# Mutating a nanobody against an Acinetobacter head-tail connector protein

A histidine on a helix of the target, the head-tail connector protein from Acinetobacter, meets a cluster of residues from the starting nanobody's CDR3 loop. All structures and outcomes here reflect how a predictive model sees the interface; none was measured in a laboratory.

Target sequence: MAINALEVVSLELARLQCAVDEGDFDPLLQHYIEAALDYCLNQIDDPEINSVEKVPRQIKQSMLLLIAEWFKNRESTIDGAALEIPNGVKTMLMQCRNWYGGELPEV

Starting nanobody: QVQLQESGGGLVQAGGSLRLSCAKSGRTFGISAIGWFRQAPGKEREFVAAISLSSGSTNYADSVKGRFTILRDKGMNTAYLQMNSLEPEDTAVYYCAALLGYDLRYPIYAFWGQGTQVTVSS

Numbering is sequential along each chain, not by an antibody scheme, and residues belong to the nanobody unless assigned to the target. Initially, Y102, D103, Y106 and I108 surround that histidine, target H31, while L100 rests on target A35 and Y39. In CDR1, F29 lies against target D38, L41 and N42, and R27 forms a salt bridge with target D45. Each mutant is compared with the template, the best design so far.

1. R27G+F29V+Y106W is expected to hurt. The mutant cannot be placed reliably on the target. It removes the arginine that pairs with target D45, shrinks the side chain against target L41 and enlarges the CDR3 ring between target L28 and R74. Any of these could be responsible.

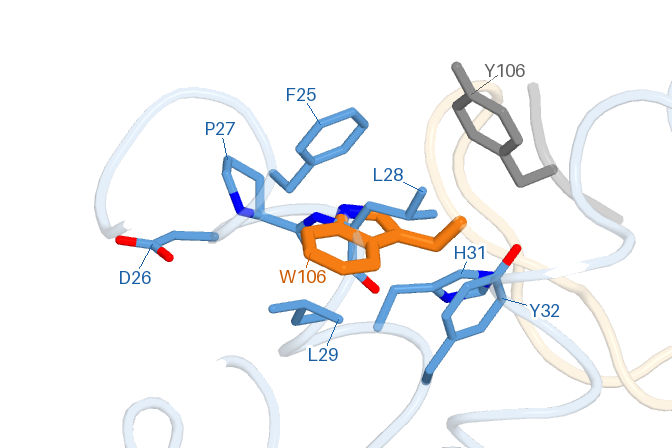
Y106W laid onto the template's pose near target L28, H31 and Y32, with the old side chain gray, the new one orange and target residues blue. These views use one predicted model apiece and draw its polar contacts as dashes; the text counts only contacts that most of the models share.

2. With F29H+L100Y+Y102G, the modelled interface deteriorates. No dependable binding arrangement emerges. Position 29 becomes more polar, a bulkier ring replaces the leucine on target A35 and Y39, and the tyrosine side chain at target H31 disappears; their effects cannot be separated.

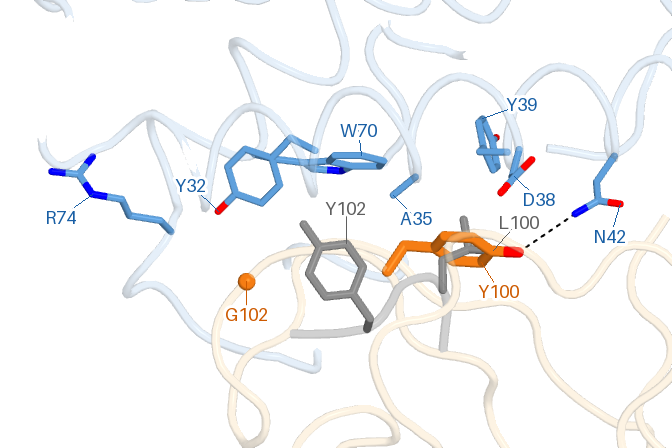
L100Y and Y102G with target A35, D38 and Y39.

3. I108V leaves the modelled interface about as good as before. Shorter by one carbon, this CDR3 side chain loses target H31 but still touches target Y32, W70 and L83. That hydrophobic patch apparently suffices here, although the template keeps isoleucine.

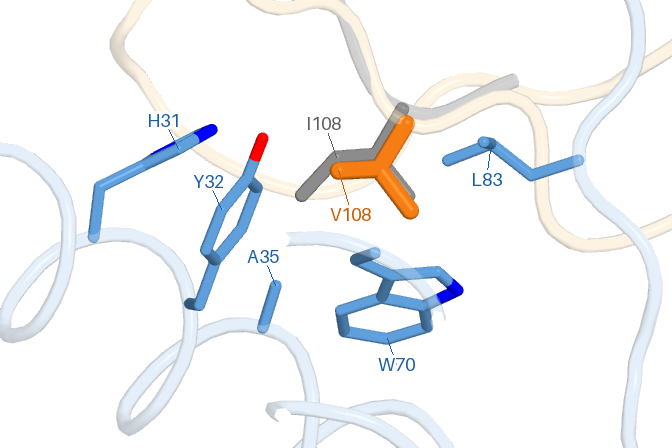
I108V among target H31, Y32, W70 and L83.

4. Y109V is expected to help greatly and becomes the template. The CDR3 tyrosine had no consistent contact, whereas valine sits against target A82 and forms a backbone hydrogen bond with target L83. Framework residues F37 and F47 gain contacts with target A82 and G80, respectively, as Q1 and V2 lose theirs. The smaller side chain probably lets this target loop settle against the nanobody.

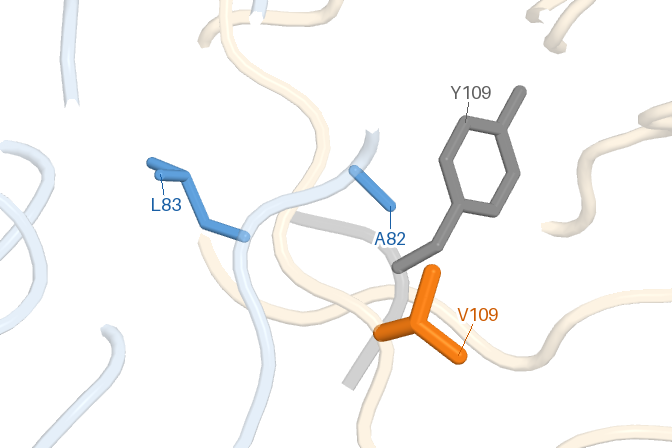
Y109V beside target A82 and L83.

5. The modelled interface deteriorates sharply with R105K. Both side chains are positively charged, and both only graze target T77 from CDR3, so the contacts do not explain the loss.

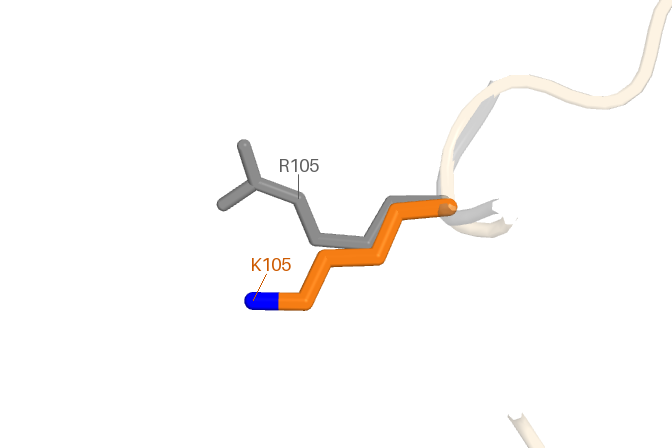
R105K, with no target residue close enough to be drawn.

6. G30L+Y102F+F111I is expected to make little difference and is not kept. L30 gains a backbone hydrogen bond to target N42, while F29 loses its own along with its contact on target L41. F102 still covers target Q30, H31 and E34, but lacks tyrosine's hydrogen bonds to the target backbone. Position 111 gives up only marginal contacts. Gains and losses may cancel.

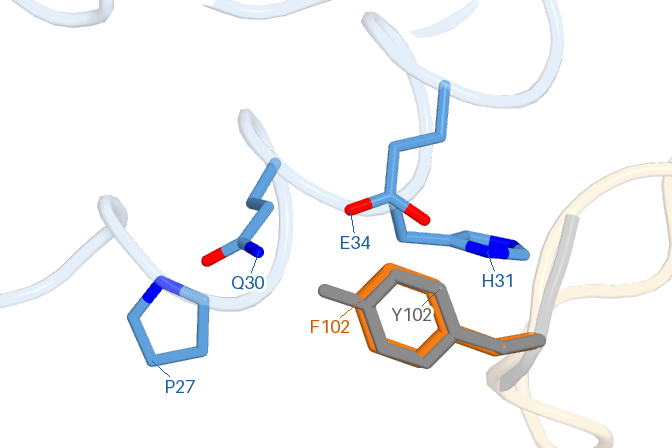
Y102F near target P27, Q30, H31 and E34.

7. F29H+L100I+I108F is expected to hurt badly. The prediction settles on no trustworthy complex. A phenyl ring might crowd target W70 and L83, but the polar ring at position 29 and the altered branching at position 100 are also suspects.

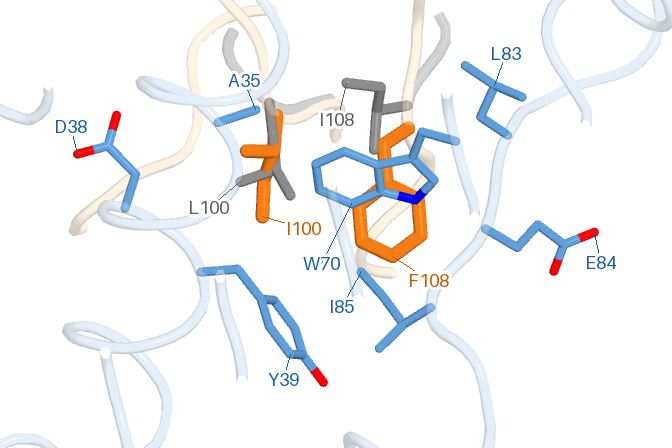
I108F and L100I laid onto the template's pose near target A35, Y39, W70 and L83.

8. When I108V is applied to the template carrying V109, the modelled interface deteriorates. As in mutant 3, target H31 is lost while target Y32, W70 and L83 remain in contact. The cost of the missing carbon seems to depend on the surrounding sequence.

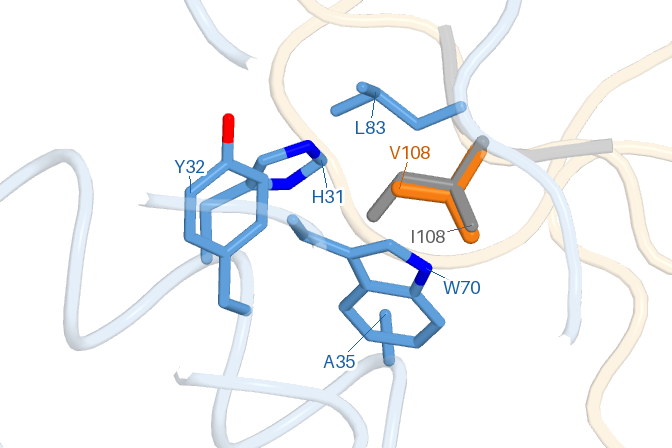
I108V with target H31, Y32, W70 and L83.

9. For L100F+D103N+P107Y, the modelled interface deteriorates severely. Its geometry becomes uncertain. Large rings replace the leucine on target A35 and the proline on target T77, and a charge beside target H31 is removed. Crowding or a less constrained CDR3 could be the cause.

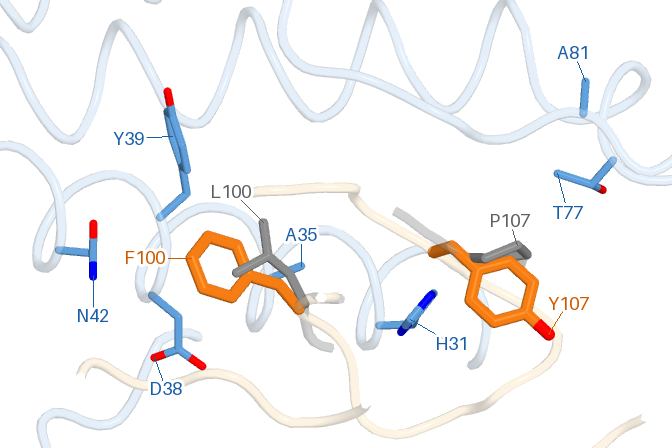
L100F and P107Y laid onto the template's pose near target A35, Y39, T77 and A81.

10. S32R+A33G+R105K is expected to help, and all three mutations enter the template. In CDR1, serine made no lasting contact, but the long, positive arginine reaches target D38 to form a salt bridge. Position 33 stays out of contact and position 105 still only brushes target T77, making the new charge pair the likeliest explanation.

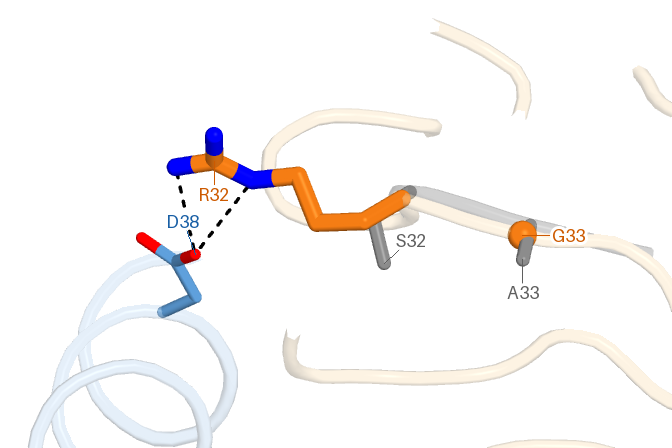
S32R and A33G with target D38.

11. F29Y+V109Q+A110G is expected to hurt considerably. No convincing arrangement is found. Besides adding a hydroxyl near target L41 and N42, it puts a longer, polar side chain against target A82 and removes the methyl group touching target Y39. No single mutation can be blamed.

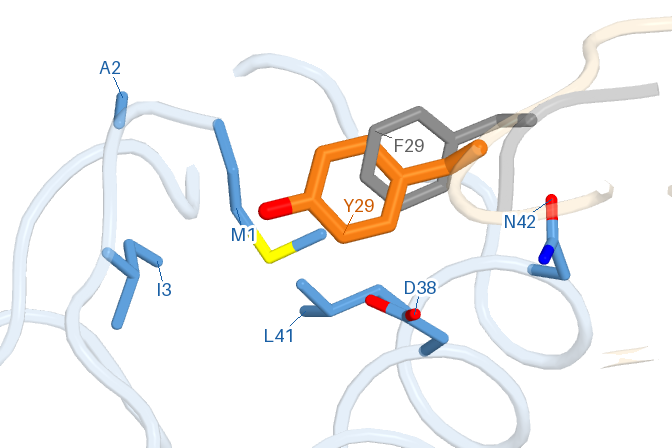
F29Y near target D38, L41 and N42.

12. The modelled interface deteriorates under F29W+R32H+Y106F. Tryptophan preserves the contacts with target L41 and N42, but histidine offers target D38 a hydrogen bond in place of the salt bridge. F106 loses target T77, and Y102 loses part of its hold on the target helix. These losses plausibly outweigh a new contact between L100 and target W70.

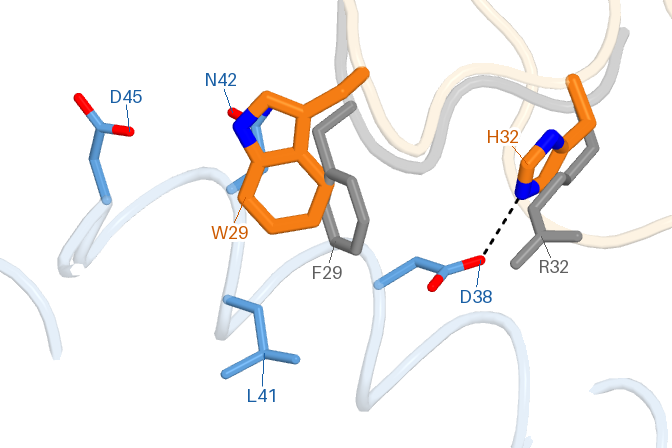
F29W and R32H near target D38, L41, N42 and D45.

13. Reversing an earlier mutation, K105R leaves the modelled interface essentially unchanged. Either residue scarcely reaches target T77. Lysine stays in the template, but it is unlikely to account for the gain in mutant 10.

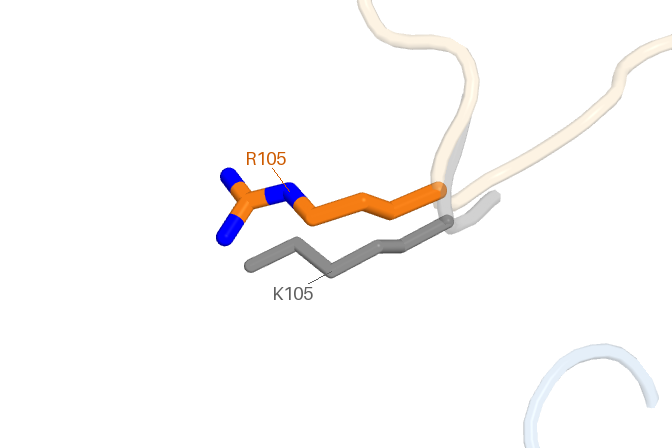
K105R, with no target residue near enough to appear.

14. Another reversal, R32S, is expected to hurt greatly. The salt bridge to target D38 vanishes, and serine makes no stable contact in its place. This single mutation isolates arginine's contribution and supports the inference that charge pairing drove the gain in mutant 10.

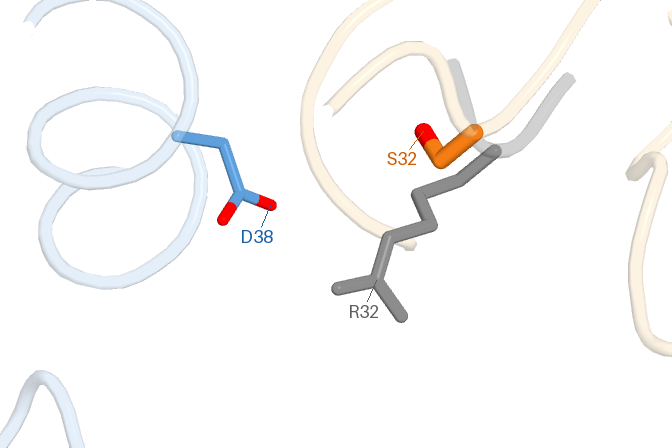
R32S beside target D38.

15. L100P makes the modelled interface deteriorate steeply. Proline keeps target A35 but misses target Y39. Although F111 gains contact with target N42, F29 stops packing there, and Y102 loses its hydrogen bond to target P27. Shorter reach and a constrained backbone probably both disturb the fit.

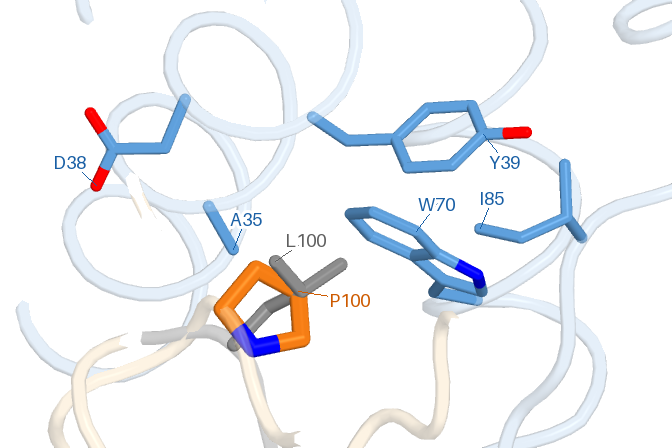
L100P near target A35, D38 and Y39.

16. L100P+Y102E+D103N is expected to hurt, though less than L100P alone. Target Y39 is again lost, and glutamate retains only a trace of the tyrosine's contacts, perhaps repelled by target E34. N103 holds target H31 as aspartate did. A new backbone hydrogen bond from G101 to target D38 may partly compensate.

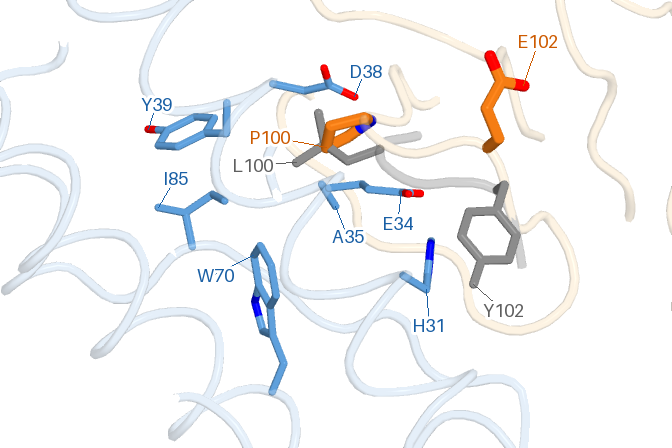
L100P and Y102E near target H31, E34, A35 and Y39.

17. With F29Y+R32Y+V109Y, the modelled interface deteriorates drastically. The nanobody has no reliable placement. The mutant abandons both the arginine that pairs with target D38 and the valine against target A82. Each was valuable in a single-mutation comparison, so the result says little about Y29.

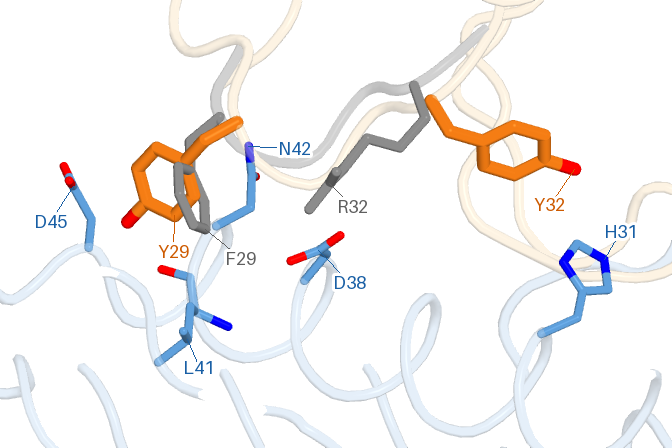
F29Y and R32Y laid onto the template's pose near target D38, L41, N42 and D45.

18. F29Y+I34M+I108V is expected to help and becomes the template. Y29 keeps target L41 and N42 and adds a hydrogen bond to target D45, presumably through its hydroxyl. V108 trades target H31 for A35, while M34 in CDR1 makes no persistent contact. Nearby, R32 switches its salt bridge from target D38 to E34, and R27 loses a backbone hydrogen bond to target N42. The tyrosine is a plausible contributor, but the three mutations share the result.

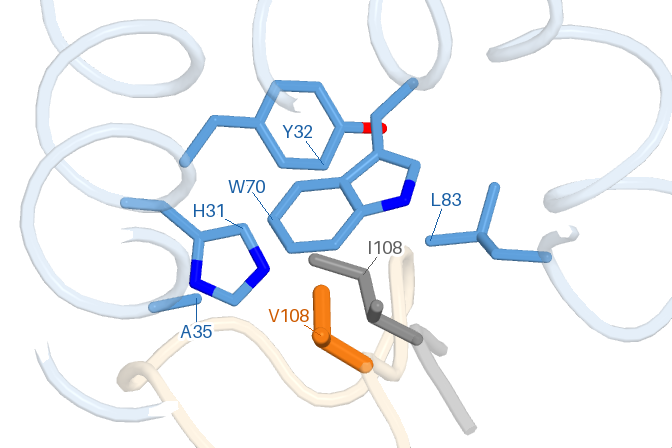
I108V amid target Y32, A35, W70 and L83.

Mutant 18 is the best design overall, carrying F29Y+S32R+A33G+I34M+R105K+I108V+Y109V. Its interface is confidently predicted and is expected to be far better than the starting one.

Final nanobody: QVQLQESGGGLVQAGGSLRLSCAKSGRTYGIRGMGWFRQAPGKEREFVAAISLSSGSTNYADSVKGRFTILRDKGMNTAYLQMNSLEPEDTAVYYCAALLGYDLKYPVVAFWGQGTQVTVSS

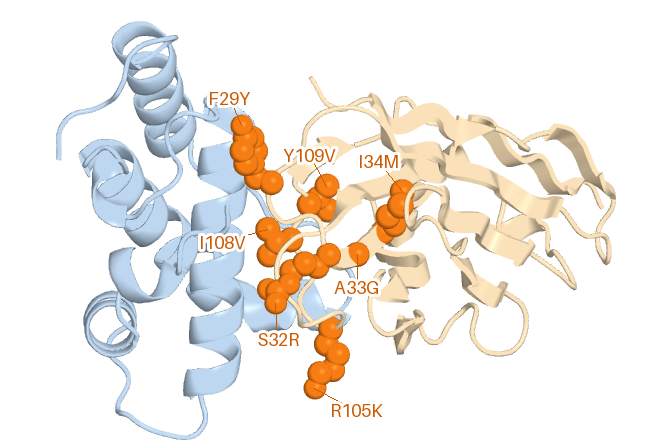
The final complex, with the target pale blue, the nanobody pale orange and side chains that differ from the start as orange spheres.

The predictions favor a binder that follows the target helix from P27 to N42. Aromatic residues at 102 and 106 flank target H31, supported by backbone hydrogen bonds that include one from position 103. Leucine at 100 spans target A35 and Y39, and isoleucine or valine at 108, depending on context, meets target Y32, W70 and L83. Valine is preferred to tyrosine at 109, apparently letting the target loop at G80 to A82 approach the framework, although V109 itself makes no steady contact in the final model.

From CDR1, the acidic surface favors arginines, at 32 for target D38 or E34 and at 27 for target D45. Phenylalanine or tyrosine at 29 covers target L41 and N42, with tyrosine also reaching target D45. The clearest things to avoid, according to the predictions, are losing R32, placing proline at 100 and restoring tyrosine at 109. Large rings at 100, 107 or 108 and removal of the ring at 102 also look unfavorable, though they appear only in combined mutants.